User: A phenylalanine at the end of a helix marks the site where a nanobody is modelled on the bacterial UPF0235 protein SMC1_03020.

The target sequence is: MRISVRVIPGSSRSDVEPGDPWRVHVHARPAEGKANEELLQILSRHFGVARSAVRILRGHASRSKTVEIGLEDTAMAEDTR

The starting nanobody, the first baseline, is: QVQLVESGGGLVQAGGSLRLSCAASGSLVSDYVMGWYRQAPGKQRELVAAIFLGGYIAYADSVKGRFTISRDNAKNTVYLQMNSLKPGDTAVYYCNLRQVIGDEVFSYWGQGTQVTVSS

Here is the predicted structure of the unmutated complex.
């Protein structure tokens, strides 16, 4: 599953708003350089998939991103750790 | 401890309908990402339908317009309404609840229910 994402940095809350694009609020500020890591963790939690199943395909340095969510077989994976 | 019990599978002729149920205990279904998966003999398990956090719903392309996922929070139960069934829908159907806490994925499965669609 591929989605378009607009990252909203410096937010007081983490929040996910479905749409085209998906609007994702992150705490990380633009200057901190950690917004991508927080984005992946938020989407991992929201879609219920491993962190490694969430990948930025395009727009690593942009607030507008293309993200892939690996939904197939992720729910059958036992917690390997 | 989360436990899931599927029901509603069976034998049906092509064009028919079935409603699958997944009754949960030990947790509220509303706190989890919920999904129906299916596995036909000799094939990989595939996602059929999911309800994500916040209520967003996704379907596999092969079932869009024919299947409907829903939940009833009062009964703590997730449903899959399957209409216009085809022989290709024959599989074991599994209910799944998932939650991510930190870096860890916690996933719970039912035993599965057989759906057989005859021509």

How are its substitutions judged?

Advisor: Structures and outcomes alike come from computation, with no assay behind them. Each trial alters the baseline, the best binder so far. Numbering runs sequentially along each chain, not by an antibody scheme.

User: In CDR2, binder Phe52 touches target Phe47 and Leu71, while Leu53 touches target Arg45 and His46, its backbone hydrogen-bonding to His46. CDR3's Asn96 has no steady contact. After F52N, L53T and N96W, does binding go down?

Advisor: Yes, predicted binding goes down, and no reliable pose emerges. Smaller, polar CDR2 residues may cover this patch poorly, though no substitution is isolated.

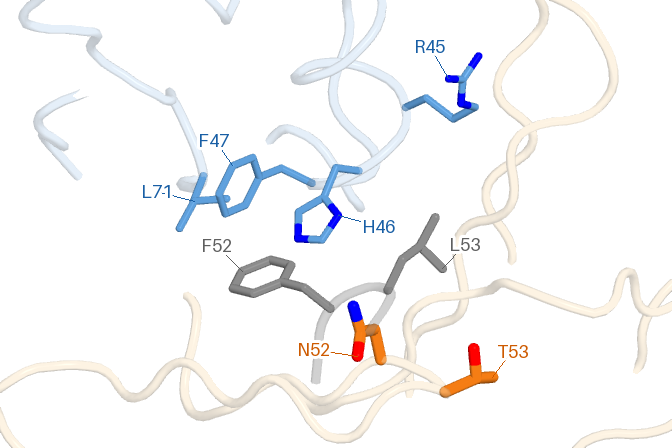
F52N and L53T overlaid on the baseline pose near target Phe47 and His46, with old side chains gray, new ones orange and target residues blue. These views use one predicted model apiece and draw its polar contacts as dashes; the discussion ignores those that don't recur across predictions.

User: CDR3's Arg98 hydrogen-bonds to the backbone of target Phe47 and Gly48; binder Phe106 and Ser107 lack steady contacts. With R98K, F106V and S107L, do we lose affinity?

Advisor: Yes, predicted affinity falls. The pose shifts and Lys98 only grazes target Gly48. Lysine probably cannot reproduce arginine's spread of hydrogen-bond donors.

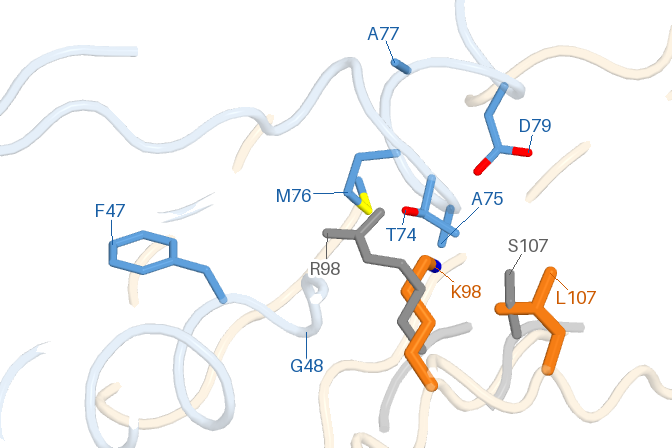
R98K and S107L with target Phe47, Gly48 and Ala75.

User: CDR3's Val100 rests against target Ser44, Arg45 and Gly48. What is the net effect of V100D?

Advisor: A large predicted loss, with no dependable pose. Despite the nearby arginine, burying a carboxylate against this helix end is probably costly.

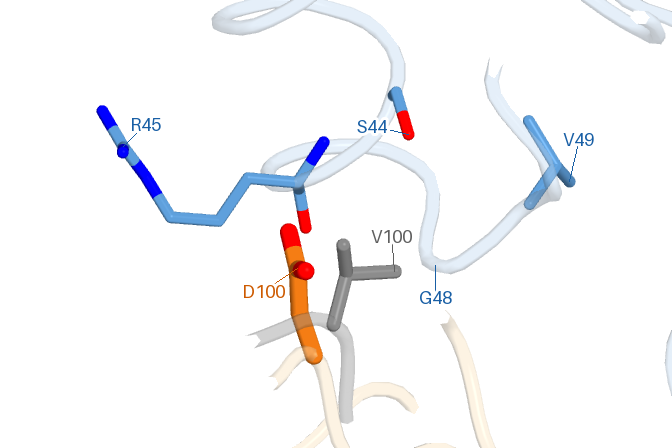
V100D overlaid on the baseline pose beside target Ser44, Arg45 and Gly48.

User: CDR1's Val33 touches target Phe47 and Gly48, so it shares Phe47 with binder Phe52 and Arg98. Are V33L, F52I and R98M likely to strengthen binding?

Advisor: No, they are predicted to weaken it greatly, leaving the pose uncertain. Methionine cannot make arginine's hydrogen bonds, and both other changes may disturb packing.

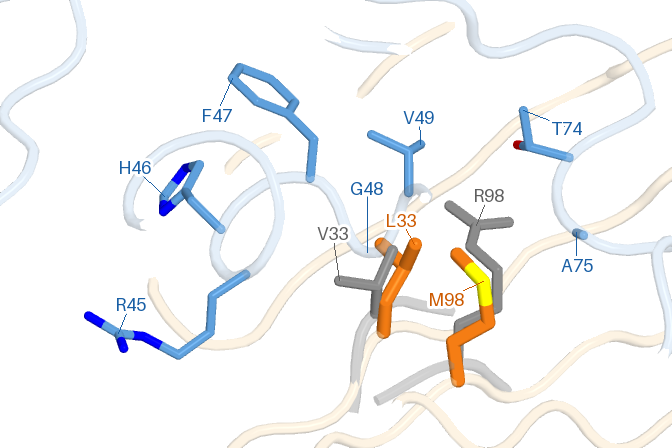
R98M and V33L overlaid on the baseline pose near target Phe47 and Gly48.

User: Do F52L, V100P and S107G hurt binding? They replace the binder's ring against target Phe47, its valine against Arg45 and an uninvolved serine.

Advisor: Yes, they hurt predicted binding, and no pose is convincing. Lost ring packing or altered CDR3 geometry could be responsible.

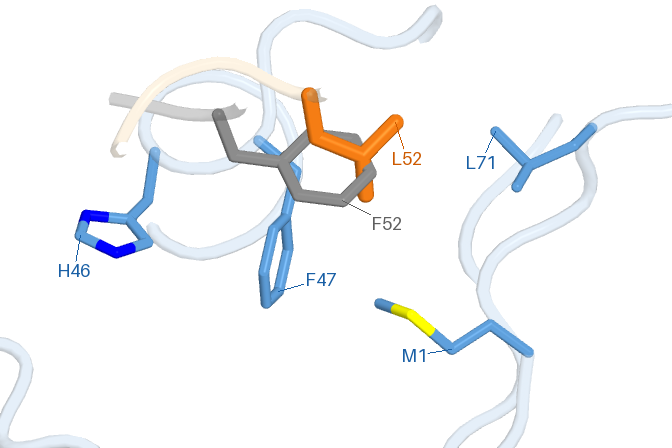
F52L with target Phe47 and Leu71.

User: L53P replaces the leucine lying against target Arg45 and His46. Does binding go down?

Advisor: Yes, sharply in the prediction, with no settled pose. Proline lacks a backbone NH and may distort CDR2 beside the helix.

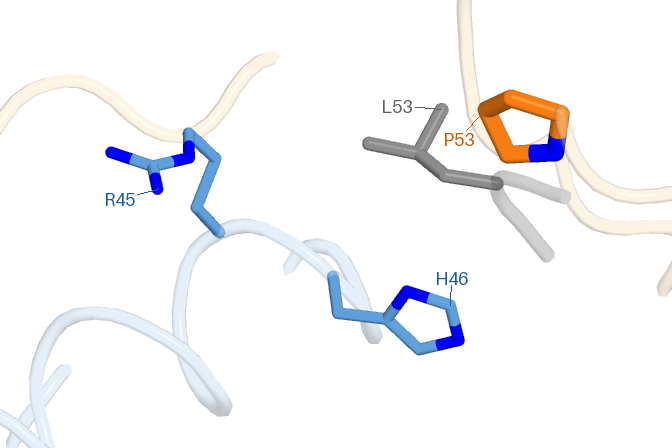
L53P overlaid on the baseline pose beside target Arg45 and His46.

User: CDR2's Tyr56 touches target Pro18 and Trp22, while binder Val33 and Arg98 meet Phe47 and Gly48. With V33I, Y56F and R98S, do we lose affinity?

Advisor: Yes, computed affinity falls. In a shifted pose, Ile33 meets target Gly48 and Val49, Phe56 meets Met1, Trp22 and Phe47, and Ser98 just brushes Thr74. The new packing apparently cannot offset lost hydrogen bonds, including binder Leu53's.

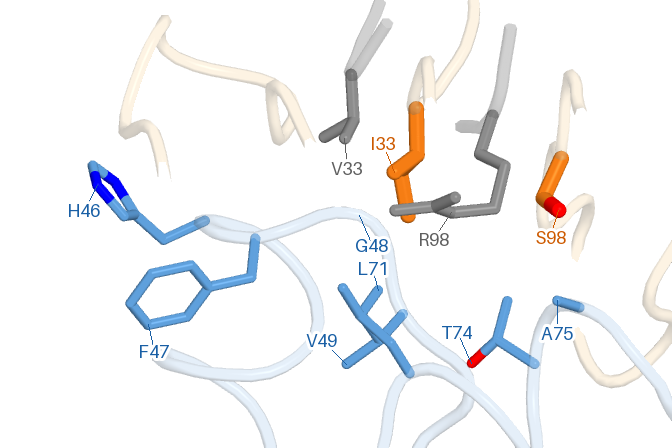
V33I and R98S with target Gly48, Val49 and Thr74.

User: What is the net effect of F52M, Y56D and G102S? The old rings touch target Phe47 and Leu71, and Pro18 and Trp22, respectively; the glycine grazes Gln41.

Advisor: A predicted net gain, making this the baseline. Met52 contacts target His46 and Phe47, Asp56 touches Pro18 and hydrogen-bonds to His46, and Ser102 has no steady partner. The pose shifts: binder Leu53 loses His46, but Asp103 forms a salt bridge with target Arg51, Phe106 reaches Thr80 and Val2 bonds to Arg81. The benefit may lie in this broader interface.

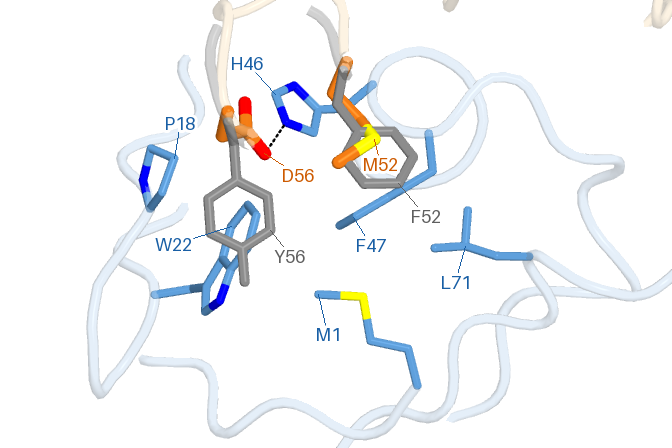
Y56D and F52M with target Pro18, His46 and Phe47.

User: Binder Leu53 now touches only target Arg45; Val33 and Arg98 still meet Phe47 and Gly48. Are V33T, L53W and R98H likely to strengthen binding?

Advisor: No, a large weakening is predicted, without a trustworthy pose. Histidine may fall short of the backbone that arginine reaches, though the other changes could contribute.

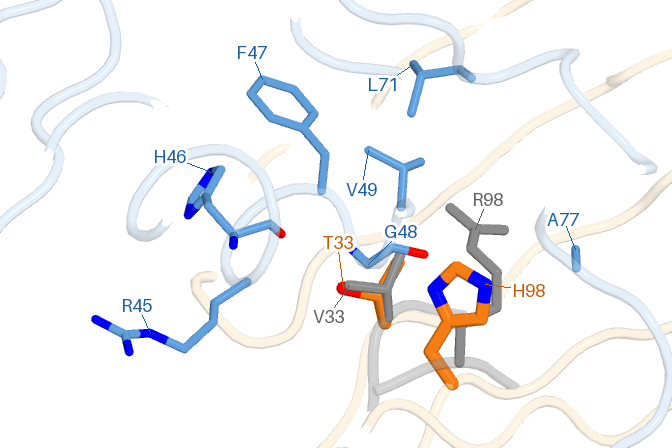
R98H and V33T overlaid on the baseline pose near target Phe47 and Gly48.

User: Binder Leu53 touches target Arg45, Gly54 grazes His46, and Tyr108 lies against Thr80 and Arg81. Do L53G, G54R and Y108F hurt binding?

Advisor: Yes, in the model. Arg54 gains a salt bridge with target Asp15, a bond to Val16's backbone and packing on His46. However, Gly53 loses contact and Phe108 only skims the target's tail, losses that seemingly outweigh the gains.

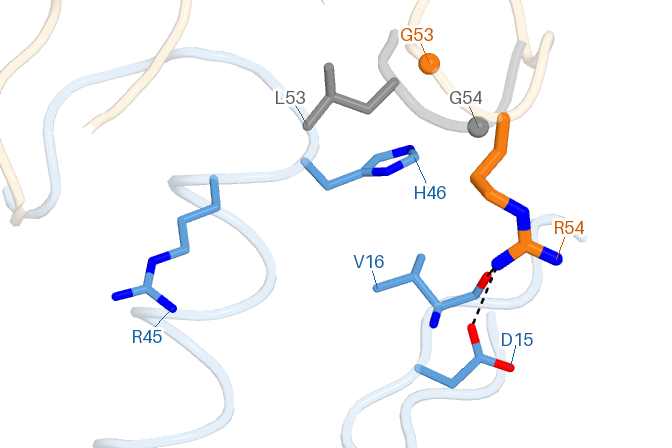
G54R and L53G with target Asp15, Val16 and His46.

User: After V33E, replacing the valine against target Phe47 and Gly48, does binding go down?

Advisor: Yes, predicted binding drops steeply and the pose is unresolved. A charge probably suits this nonpolar contact poorly.

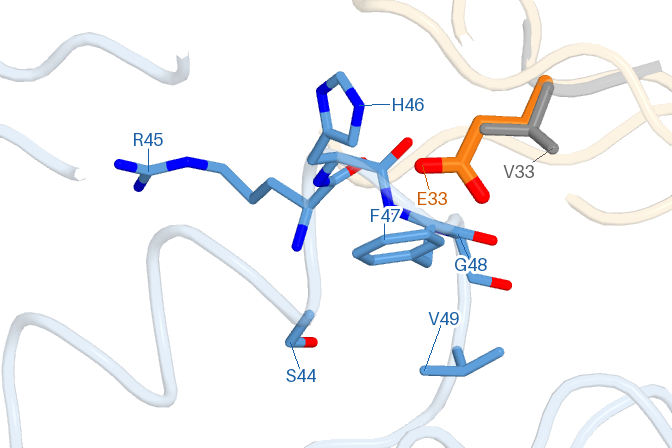
V33E overlaid on the baseline pose beside target Phe47 and Gly48.

User: If V33G removes that same side chain, do we lose affinity?

Advisor: Yes, predicted affinity falls heavily, again without a reliable pose. Glycine likely leaves a gap, suggesting that valine's bulk matters too.

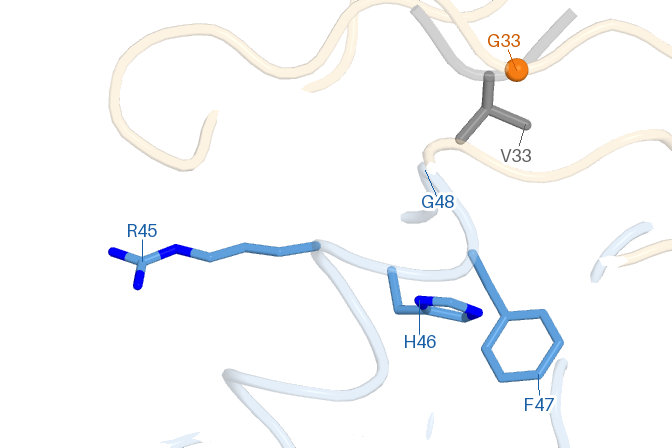
V33G with target Phe47 and Gly48.

User: Binder Asp56 bonds to target His46, Ser107 bonds to Thr80 through its backbone, and Tyr108 touches Thr80 and Arg81. What is the net effect of D56K, S107I and Y108D?

Advisor: A large computed loss, with no credible pose. Disturbing both the histidine contact and the tail contacts may explain it.

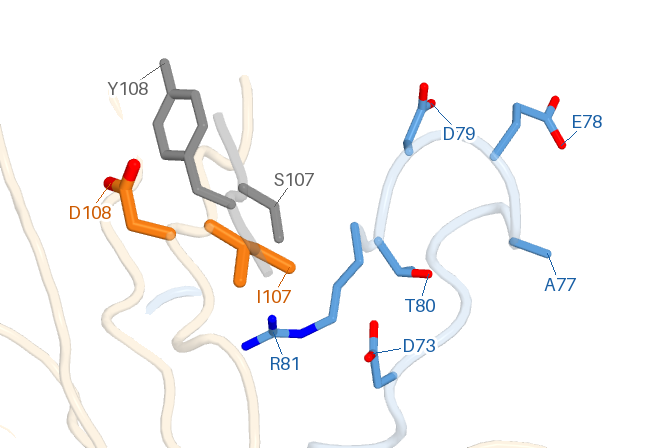
S107I and Y108D with target Thr80 and Arg81.

User: Binder Phe106, Ser107 and Tyr108 all engage target Thr80. Are F106N, S107R and Y108W likely to strengthen binding?

Advisor: No, they are expected to weaken it. Arg107 touches target Ala75, the other two lose steady contact, and binder Val2 and Trp109 lose hydrogen bonds to the tail, which apparently no longer fits alongside CDR3.

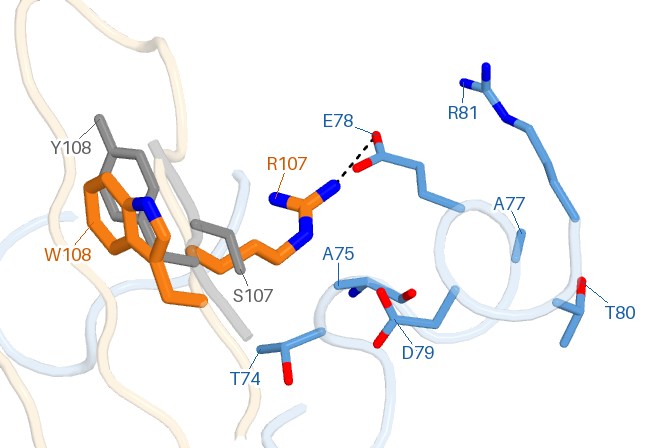
S107R and Y108W with target Ala75, Thr80 and Arg81.

User: Binder Met52 touches target His46 and Phe47. Does M52Y hurt binding?

Advisor: No, it helps predicted binding and joins the baseline. Tyr52 keeps both partners, binder Leu53 regains a backbone bond to His46, and framework Tyr37 switches its hydrogen bond from target Leu71 to Thr74. The tyrosine may fit the two target rings better.

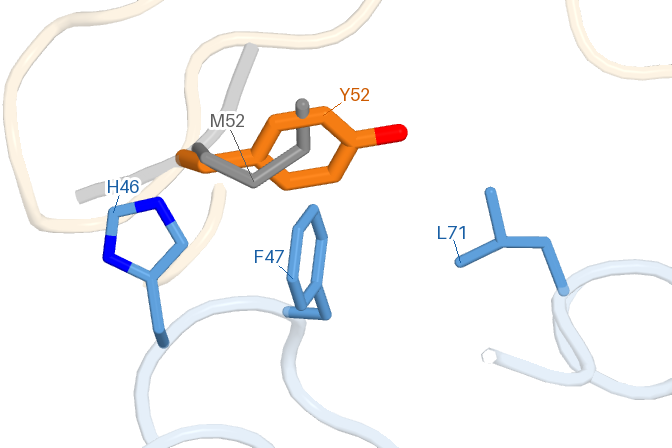
M52Y with target His46, Phe47 and Leu71.

User: Binder Asp56 touches target Pro18 and bonds to His46. After D56F, does binding go down?

Advisor: Yes, markedly in the prediction. Phe56 contacts target Pro18 and Trp22 but cannot hydrogen-bond to His46, a loss that the added packing apparently fails to repay.

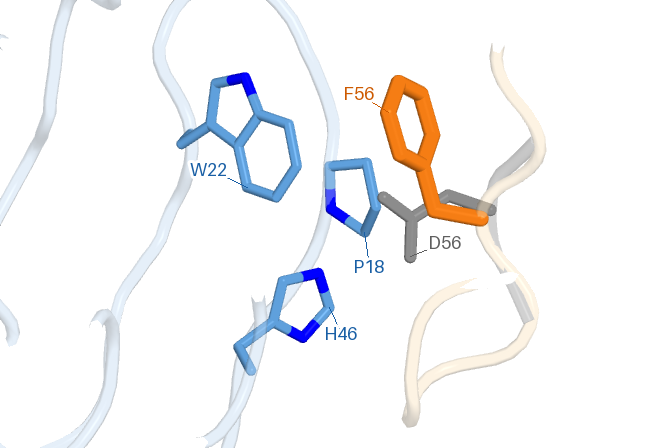
D56F with target Pro18, Trp22 and His46.

User: Binder Tyr52 touches target His46 and Phe47, Asp56 bonds to His46, and Ala58 has no steady contact. With Y52F, D56F and A58K, do we lose affinity?

Advisor: Yes, modelled affinity falls. Phe52 meets target Phe47 and Leu71, Phe56 meets Pro18 and Trp22, and Lys58 reaches Met1 and Leu71. None engages His46, which may explain the loss.

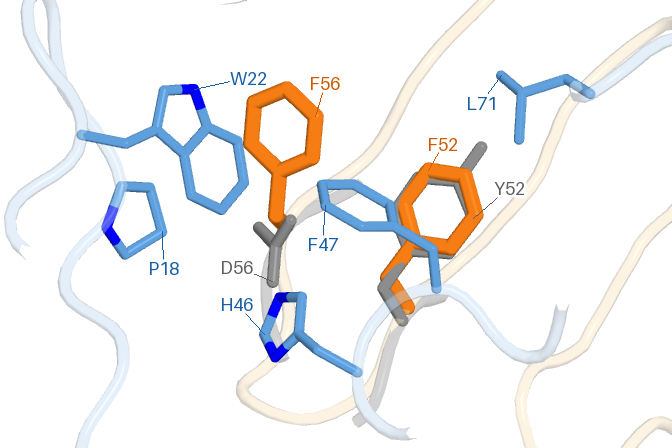
Y52F and D56F with target Trp22, His46 and Phe47.

User: Binder Gly54 grazes target His46, Asp56 bonds to it, and Ala58 lacks a partner. What is the net effect of G54S, D56F and A58K?

Advisor: A predicted net gain, and all three enter the baseline. Ser54 touches target Pro18 and hydrogen-bonds to His46 through backbone and side chain. Phe56 covers Met1, Pro18 and Trp22, while Lys58 touches Leu71. Binder Leu53 and Arg98 each lose a hydrogen bond. Serine plausibly takes over aspartate's role, freeing position 56 for packing, though its effect is not isolated.

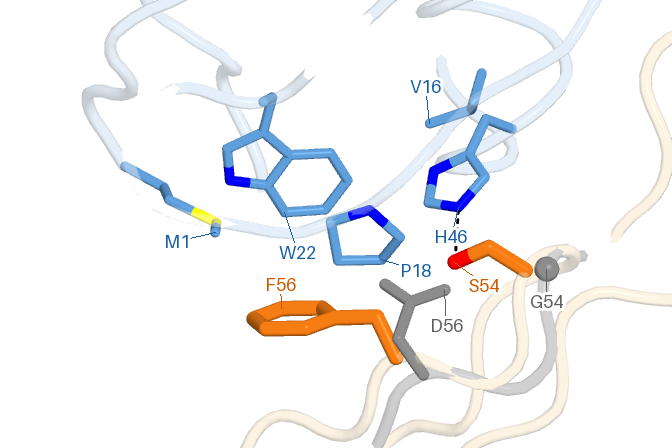
D56F and G54S with target Pro18, Trp22 and His46.

User: Binder Phe56 covers target Met1, Pro18 and Trp22, Arg98 bonds to Gly48's backbone, and Val100 touches Arg45 and Gly48. Are F56V, R98K and V100L likely to strengthen binding?

Advisor: No, they are predicted to weaken it greatly. The pose shifts: Val56 keeps only target Pro18, Lys98 touches Gly48 without bonding, and Leu100 meets Ser44 and Arg45. Binder Ser54 also loses its backbone bond to His46, so several losses probably combine.

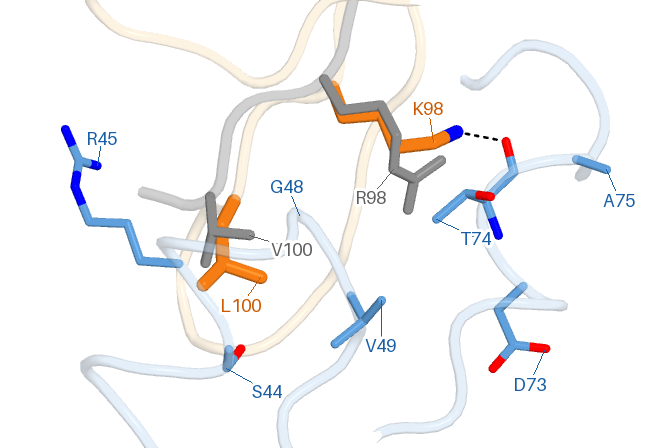
V100L and R98K with target Ser44, Arg45 and Gly48.

User: Which design is best, and what does this target want?

Advisor: The best carries F52Y, G54S, Y56F, A58K and G102S, and is predicted to bind far better than the start: QVQLVESGGGLVQAGGSLRLSCAASGSLVSDYVMGWYRQAPGKQRELVAAIYLSGFIKYADSVKGRFTISRDNAKNTVYLQMNSLKPGDTAVYYCNLRQVISDEVFSYWGQGTQVTVSS

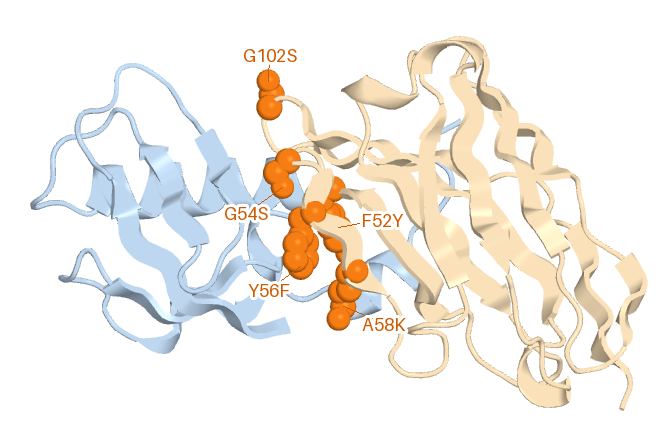
The final complex, with the target pale blue, the binder pale orange and side chains that differ from the start as orange spheres.

The predictions favor a close fit around target Arg45 through Gly48: valine at binder positions 33 and 100, tyrosine at 52, leucine at 53, and Arg98 bonding to the target backbone, although Arg98 is never changed alone. Target His46 appears to want a hydrogen-bonding side chain, from Asp56 or Ser54. Phenylalanine at 56, against target Trp22, is favored only alongside Ser54 and Lys58.

At the edges, they favor keeping binder Asp103 by target Arg51, and Phe106 through Trp109 along the target's tail. They disfavor acidic residues at binder positions 33 and 100, glycine at 33, proline at 53, and trading the His46 hydrogen bond for packing alone.